# Substitutions in a nanobody against a Pantoea XRE family regulator

The target is an XRE family transcriptional regulator from an unclassified Pantoea, possibly just one domain of the protein. The nanobody sits on a patch of helices and connecting loops.

Target sequence: MDGHTSPARFLAYLLTEHDISETQLCDRCGLDSDIAWAFLAGHLPVTQTLAEQLGTVFHSPGFWLTRQAIWMRARSDADAQAGCDGTPPC

Starting nanobody: EVQLQASGGGLVQAGGSLRLSCAASGSTSNIVYMAWYRQSPGKERELVAKSFGRRTEYADSVKGRFTISNDAAKNTVDLQMNSLKPEDTAVYYCNALLVRVTGSDYSMRGVWGQGTQVTVSS

Predicted complex (target, then binder):
Amino acid sequence: MDGHTSPARFLAYLLTEHDISETQLCDRCGLDSDIAWAFLAGHLPVTQTLAEQLGTVFHSPGFWLTRQAIWMRARSDADAQAGCDGTPPC
Amino acid sequence: EVQLQASGGGLVQAGGSLRLSCAASGSTSNIVYMAWYRQSPGKERELVAKSFGRRTEYADSVKGRFTISNDAAKNTVDLQMNSLKPEDTAVYYCNALLVRVTGSDYSMRGVWGQGTQVTVSS
């Protein structure tokens, strides 16, 4: 996966690849189910706490924080190229 | 503050249809999903459907019969209920989950609308 895949889409890919349900994700990572649902819907960024939770099962906390940072840079670059200066839903 | 206004309930015969609508007003930018719950007498409130963007989730008992849809421009979420059964009789509640990033974590809060009665006669 390159830097164009959001952390949420990357997590969805991992769940599919390893045949892990959302319930299993929450149980193994200690996630609140509403947070997991909202994150997978693409609404929430990776926070330090979420990175630590995901990193107990998938890669490391640093991996998730790095993916978030790369994703934010890629979105910022796309917004600048499209001329969308803060206008949703760019 | 977010306020939710639900509408569209009523009495319908089995096999009929109803459409519920819920409009959110106020500071809606932190809403991460909107949902419909229902509660029958003597039972716990249960999730019927929830939605944000293209992501949806349905209770097994309503799959194929109910459709949740959202309109971000109007900050509304609708529930189209088809092939209604007497067991769908309940008070239906609109719900929104609000989430804010606070430092290194999230802060969550649920908001509930007033219930709307749906009665399905046999």
């Amino acid at each position: 996966m390159d830097g164009h895949t959001s952390p949420a889409r990357f997590l969805a890919y991992l769940l599919t690849e390893h045949d892990i349900s959302e319930t299993q994700l929450c149980d193994r990572c200690g996630l609140d189910s509403d947070i997991a649902w909202a994150f997978l819907a693409g609404h929430l960024p990776v926070t330090q706490t979420l990175a630590e939770q995901l990193g107990t099962v998938f890669h490391s906390p640093g991996f998730w924080l790095t993916r978030q940072a790369i994703w934010m840079r890629a979105r910022s670059d796309a917004d600048a190229q499209a001329g969308c200066d803060g206008t949703p839903p760019c | 503050e977010v306020q939710l206004q639900a509408s569209g309930g009523g009495l319908v015969q089995a096999g009929g249809s109803l459409r519920l609508s819920c409009a959110a007003s106020g500071s809606t930018s932190n809403i991460v999903y909107m949902a419909w719950y229902r509660q029958s007498p003597g039972k716990e409130r249960e999730l019927v459907a929830k939605s944000f963007g293209r992501r949806t989730e349905y209770a097994d008992s309503v799959k194929g019969r109910f459709t949740i849809s959202n309109d971000a421009a109007k900050n509304t979420v609708d529930l189209q209920m088809n092939s209604l059964k007497p067991e769908d009789t309940a008070v239906y509640y609109c719900n929104a989950l609000l989430v804010r990033v606070t430092g290194s974590d999230y802060s969550m809060r649920g908001v509930w609308g007033q219930g709307t009665q749906v009665t399905v006669s046999s």

Numbering runs sequentially along each chain and follows no antibody scheme. The target's site includes acidic E22, D32 and D34, a largely nonpolar stretch from I35 to A41, and a loop from H43 to T47 that leads into Q48, T49 and L50.

None of these binders has been made or tested, so all structures and binding effects are predictions. Each variant is built on and compared with the template, meaning the best design so far.

## 1. K50->Y/S104->V/Y106->M

In the starting binder, CDR2 residue K50 forms a salt bridge with target D34 and touches W37. In CDR3, S104 meets target Q48 and T49, while Y106 lies against I35, L44, T47 and L50 and hydrogen-bonds to the P45 backbone.

Predicted binding strength for this variant is far lower than for the template. It has no reliable modelled placement, so contacts cannot tell us which substitution is responsible.

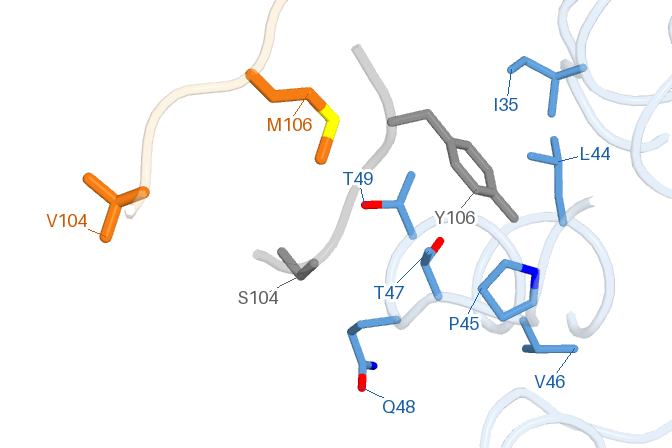
Y106->M and S104->V laid onto the earlier pose near target I35 and L44 through T49, with old side chains gray, new ones orange and target residues blue. In every panel, a dashed line is a polar contact in that particular model; the text counts only contacts that most of the models share.

## 2. Y106->L

This changes only the binder tyrosine that spans target I35, L44, P45, T47 and L50. With Y106->L, the complex is predicted to stay about as stable as before, and the template is kept.

Leucine reaches only L44. The pose shifts: binder K50 loses its salt bridge, while V32, V99 and M108 find new contacts with target W37, H43 and D34, respectively. These may offset the losses.

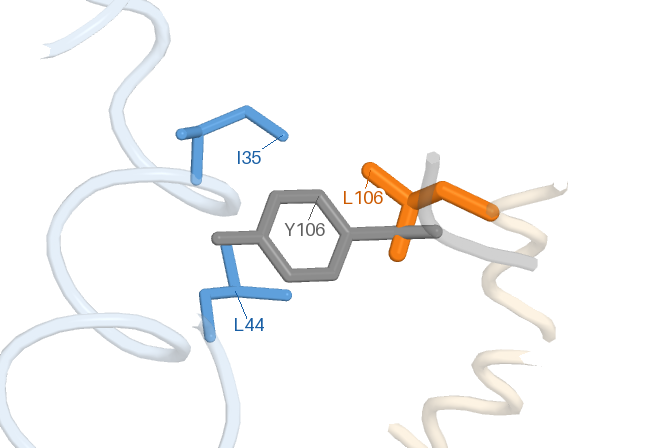
Y106->L near target I35 and L44, with the old binder laid onto the new pose.

## 3. M108->K

Binder M108, in CDR3, rests against target D32 and I35. Under M108->K, the interface is expected to become stronger, and this variant becomes the template.

The lysine forms salt bridges with target D32 and D34. It is long and flexible like methionine, but its positive tip probably suits this acidic edge better.

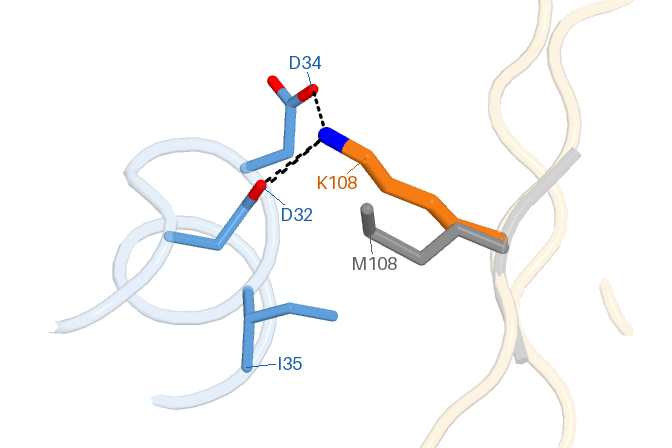
M108->K beside target D32, D34 and I35.

## 4. R55->V

Binder R55, in CDR2, pairs with target E22, hydrogen-bonds to the W37 backbone and lies along W37, L40 and A41. Computed binding strength for the R55->V variant is lower than for the template, so arginine stays.

Valine keeps only a contact with W37. A short, uncharged side chain can replace neither the reach nor the polar bonds of arginine, which likely explains the drop.

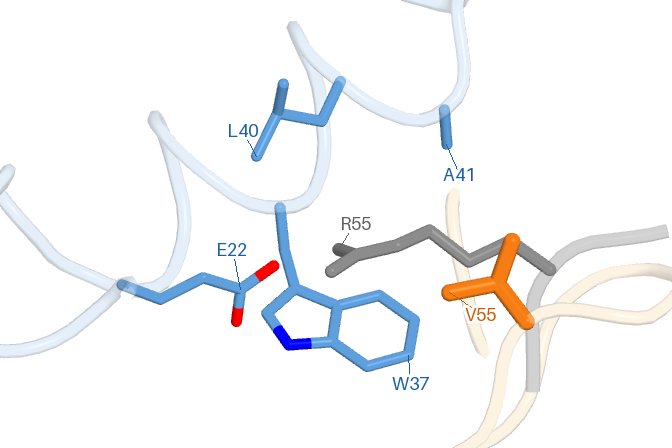
R55->V with target E22, W37, L40 and A41.

## 5. Y33->I/G53->D

Binder Y33, in CDR1, hydrogen-bonds to target D34 and touches W37. G53, in CDR2, has no lasting contact. Owing to this pair of substitutions, the modelled complex strengthens, and both enter the template.

I33 gives up the hydrogen bond and nestles against target W37 and A38, while D53 hydrogen-bonds to H43. Binder F52 also picks up A38. The gain could come from the nonpolar fit, the new polar bond or both.

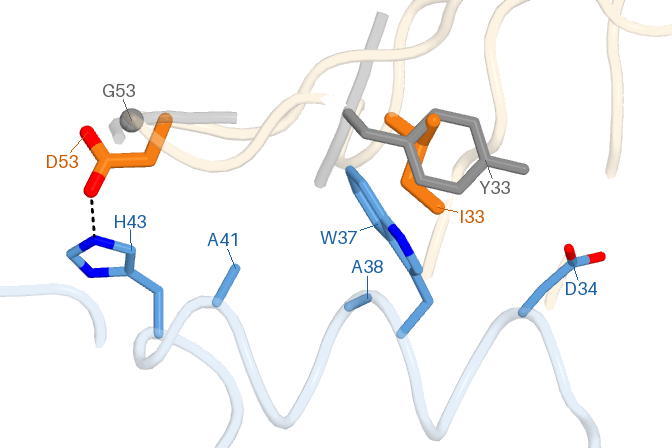
Y33->I and G53->D among target D34, W37, A38, A41 and H43.

## 6. F52->I/E57->K/G110->Y

In the binder's CDR2, F52 covers target W37, A38, A41 and H43, and E57 hydrogen-bonds to W37. G110, in CDR3, has no regular partner. Under these substitutions, the interface is predicted to become stronger, and all three are carried forward.

I52 covers the same patch, K57 forms a salt bridge with target E22, and Y110 hydrogen-bonds to D34. Binder K50 regains its bridge to D34, and I33 trades A38 for D34, while R55 loses its bonds to E22 and the W37 backbone. Better pairing with the target's acids is a plausible reason, though no substitution is isolated.

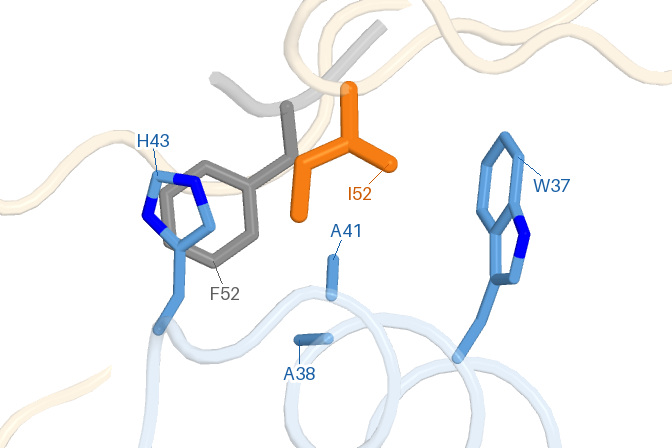
F52->I against target W37, A38, A41 and H43.

## 7. T102->S/G103->P/S104->L

In CDR3, binder T102 and G103 make no persistent contact, while S104 bonds through its backbone to target Q48 and T49. Predicted binding strength for this variant is about level with the template, which stays.

L104 retains those bonds, P103 adds a main-chain bond to Q48, and S102 grazes T47. This stretch seems to bind mostly through its backbone, which would explain the tolerance.

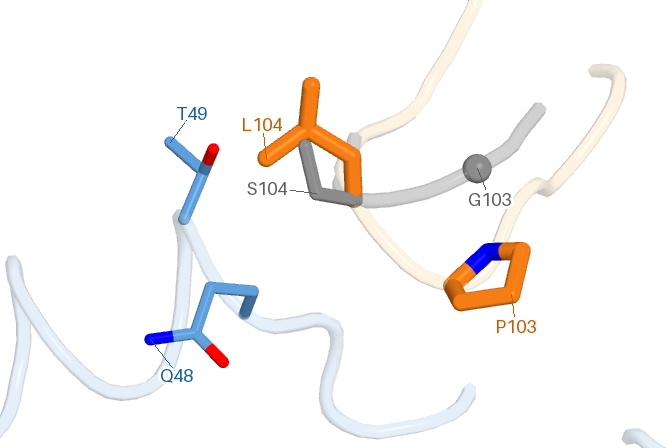
S104->L and G103->P beside target Q48 and T49.

## 8. I33->Y/I52->L/D105->Y

Binder I33 touches target D34 and W37, I52 covers W37, A38, A41 and H43, and D105 in CDR3 leans on T49. Owing to these substitutions, the complex is predicted to weaken greatly, and the variant is dropped.

Y33 recovers its hydrogen bond to D34, L52 keeps the same neighbors, and Y105 only brushes T47 and T49. Binder K57 loses target E22 and W37 as R55 regains its earlier bonds, and L97 loses D34. Altered packing around W37 may displace K57, but the contacts do not explain so large a loss.

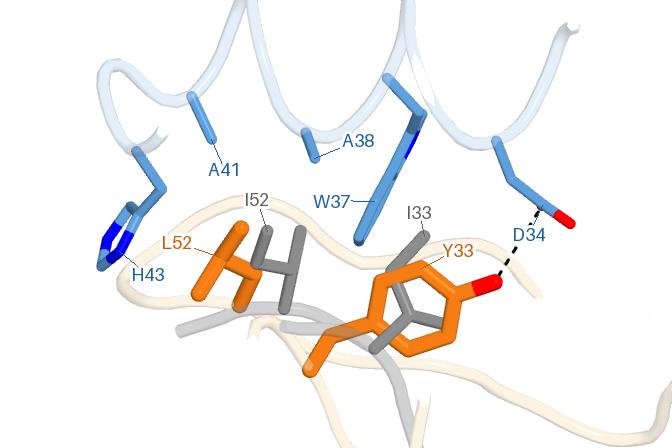
I52->L and I33->Y among target D34, W37, A38, A41 and H43.

## 9. S104->L

Binder S104 touches target Q48 and makes backbone bonds with Q48 and T49. Under S104->L alone, the interface is expected to become neither stronger nor weaker, so serine remains.

L104 keeps just the backbone bond to Q48. Binder Y106 loses its bond to P45 and V99 leaves I35, but D105 gains hydrogen bonds to T47 and T49, perhaps in compensation.

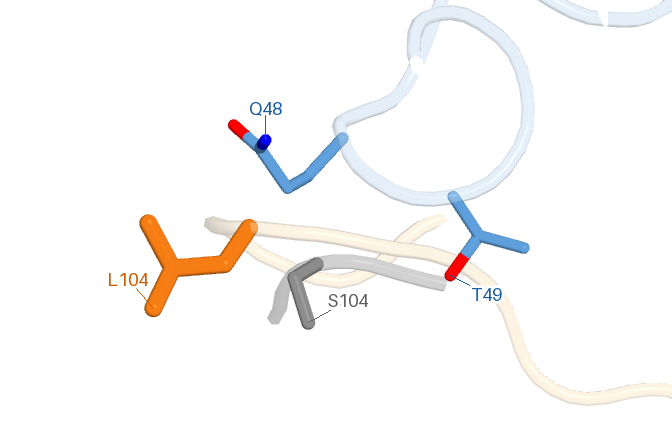
S104->L next to target Q48 and T49.

## 10. G103->P

Binder G103 has no stable contact with the target. Computed binding strength for the G103->P variant roughly matches the template, which is retained.

Proline makes a backbone bond with target Q48, while binder V32, V99 and S104 lose packing against A38, I35 and Q48, respectively. The loop apparently accepts a stiffer residue without net benefit.

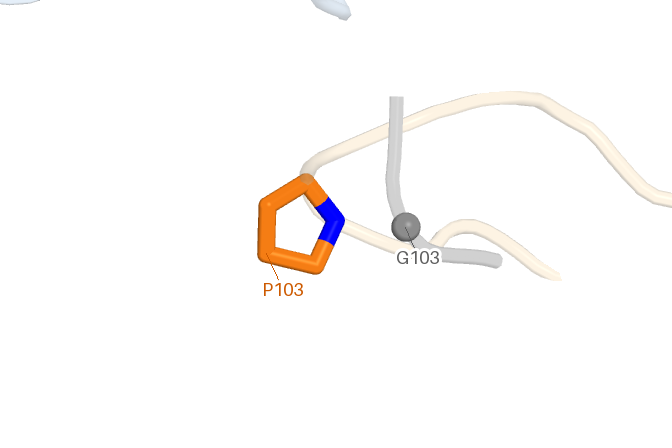
G103->P, with the old binder laid onto the new pose and no target residue close enough to draw.

## 11. T102->S

Binder T102 also lacks a consistent partner. With T102->S, the modelled complex holds as before, and the template is unchanged.

Serine finds no partner either, suggesting that the removed methyl group contributes little to the interface.

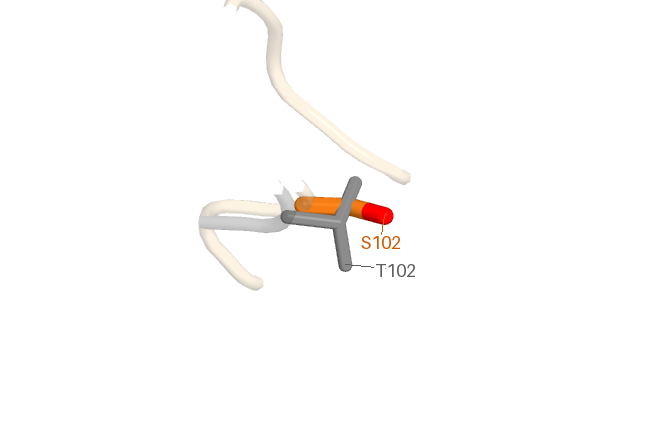
T102->S, with no target residue near enough to show.

## 12. T102->S/G103->P

Neither of these neighboring binder residues engages the target steadily in the template. Under the combined substitutions, the interface is predicted to be about as strong as before, and neither is adopted.

S102 skims target T47. P103 gains a backbone bond to Q48 while binder S104 loses its hold on that residue, so the interaction seems simply to move along the loop.

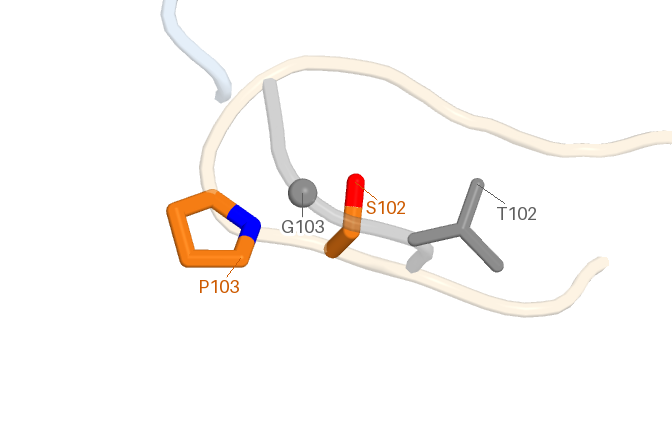
G103->P and T102->S, with no target residue within drawing distance.

## 13. I31->L

Binder I31, in CDR1, has a backbone bond to target H43 in the starting design but no lasting contact in the current template. Predicted binding strength for the I31->L variant is level with the template, so isoleucine stays.

Leucine is equally unengaged, which is probably why the change in branching matters little.

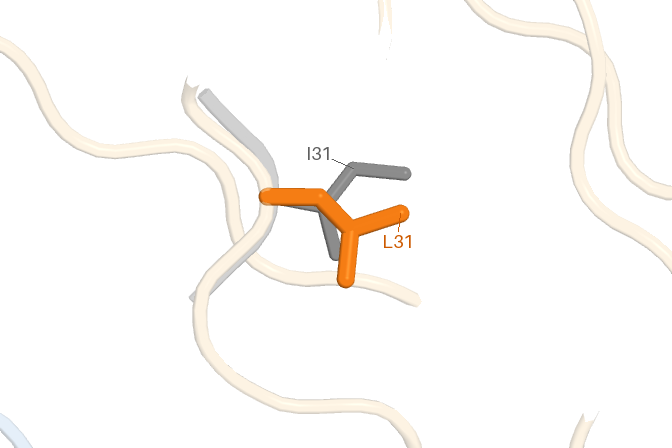
I31->L, with no target residue close enough to appear.

## 14. S104->Q

The template's S104 sits against target Q48, with its backbone bonded to Q48 and T49. With S104->Q, the complex is expected to remain about as stable, and the substitution is left out.

As with leucine alone, the Q48 backbone bond survives and binder D105 gains hydrogen bonds to T47 and T49. Binder Y106 loses L44 and its P45 bond, and V99 loses I35. This looks like another even trade.

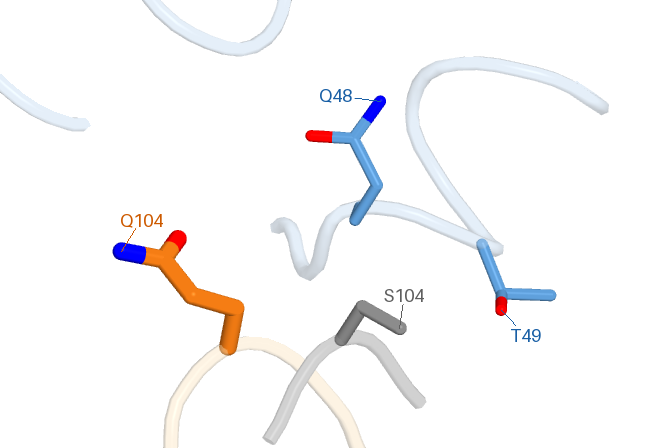
S104->Q beside target Q48 and T49.

## 15. R54->D/G103->P/S104->L

Binder R54, in CDR2, and G103 have no sustained contacts, while S104 bonds to target Q48 and T49. Modelled binding strength for this variant is on a par with the template, which stands.

P103 bonds to the Q48 backbone and L104 preserves the serine's contacts, though binder V32 and V99 lose A38 and I35. D54 does not engage the target, which may be why a charge reversal is tolerated there.

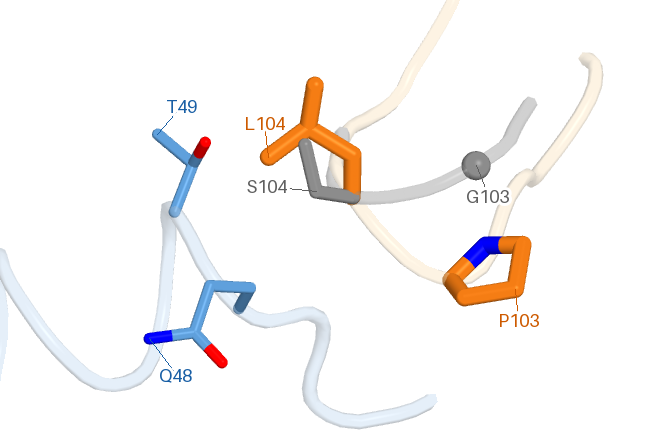
S104->L and G103->P near target Q48 and T49.

## 16. D105->E

Binder D105 rests on target T49. Under D105->E, the predicted interface becomes neither stronger nor weaker, and aspartate is kept.

Glutamate has only glancing contact with T47 and T49. It carries the same charge, and its extra length appears to offer nothing here.

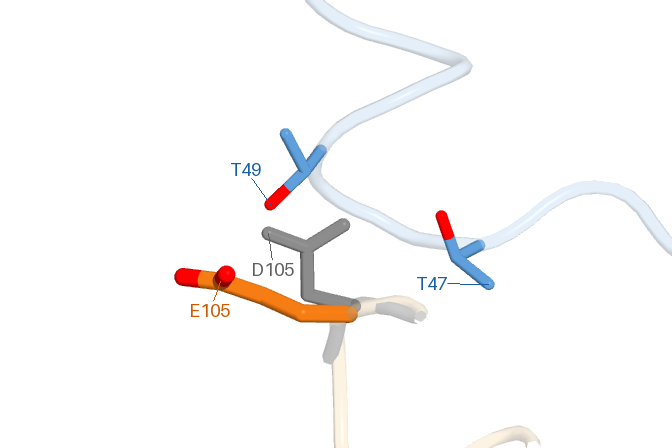
D105->E alongside target T47 and T49.

## 17. S51->N/Y110->W

Binder S51, in CDR2, just grazes target W37, while Y110 hydrogen-bonds to D34. Predicted binding strength for this variant is lower than for the template, so it is set aside.

N51 remains marginal, and W110 lies against D34 without a hydrogen bond. Loss of the tyrosine hydroxyl, a good donor to a carboxylate, is a likely cause, although an effect of N51 on CDR2 cannot be excluded.

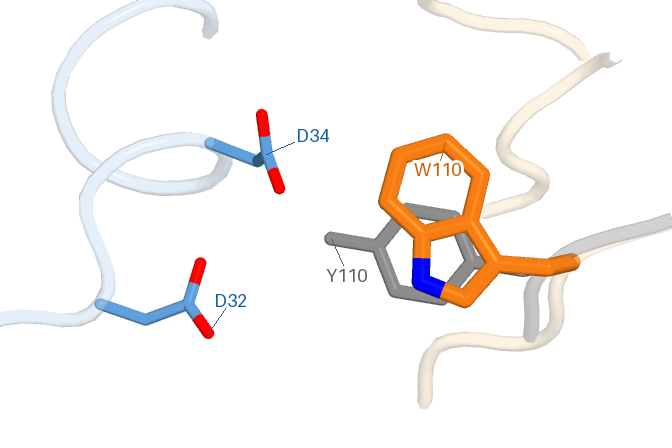
Y110->W near target D32 and D34.

## 18. I52->L/D105->L/K108->S

Binder I52 covers target W37, A38, A41 and H43, D105 touches T49, and K108 bridges to D32 while lying on I35. Owing to these substitutions, the computed complex weakens, and the template stays.

L52 loses H43, L105 has no firm contact, and S108 scarcely reaches I35. Losing the salt bridge is a reasonable explanation given variant 3, but the other substitutions may contribute.

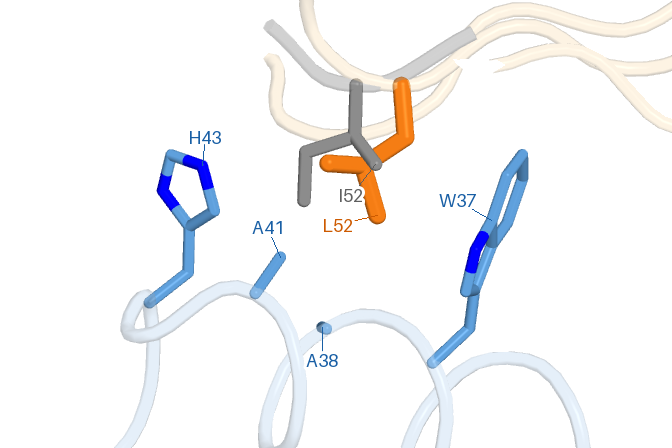
I52->L with target W37, A38, A41 and H43.

## What this target wants from a binder

The best design is variant 6, which carries Y33->I/F52->I/G53->D/E57->K/M108->K/G110->Y relative to the start. Its predicted binding is far better than the starting nanobody's, and its interface is modelled with confidence.

Final nanobody: EVQLQASGGGLVQAGGSLRLSCAASGSTSNIVIMAWYRQSPGKERELVAKSIDRRTKYADSVKGRFTISNDAAKNTVDLQMNSLKPEDTAVYYCNALLVRVTGSDYSKRYVWGQGTQVTVSS

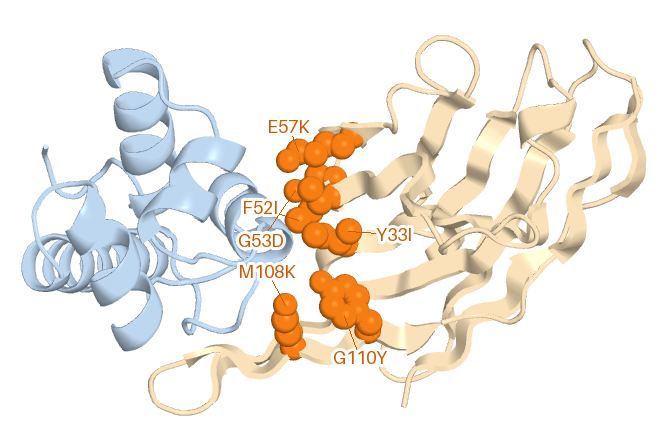
The whole final complex, with the target pale blue, the binder pale orange and the side chains that differ from the start as orange spheres.

The predictions favor positive charges and hydrogen-bond donors facing the target's acids: binder K108 at D32, K50 and Y110 at D34, and K57 at E22. Only K108 has its benefit shown by a single substitution.

Around target W37, A38 and A41, they favor nonpolar packing from binder I33 and I52 and the long side chain of R55, with D53 as a polar partner for nearby H43. The evidence for I33, I52 and D53 comes from combined substitutions.

Binder V99, V101 and Y106 supply hydrophobic cover for target I35 and the loop around L44, although leucine at 106 is tolerated with a shifted pose. Target Q48 and T49 are held mainly by the binder's backbone. The substitutions tried at binder 31, 54, 102 and 103, like the single ones at 104 and 105, leave predicted binding about the same.

The predictions argue against shortening binder R55 to valine, and against the combinations that remove the K108 charge or the Y110 hydroxyl. Both variants with leucine at 52 and a bulky uncharged residue at 105 also fall behind. The largest predicted losses come from K50->Y/S104->V/Y106->M and I33->Y/I52->L/D105->Y, and neither can be pinned on one position.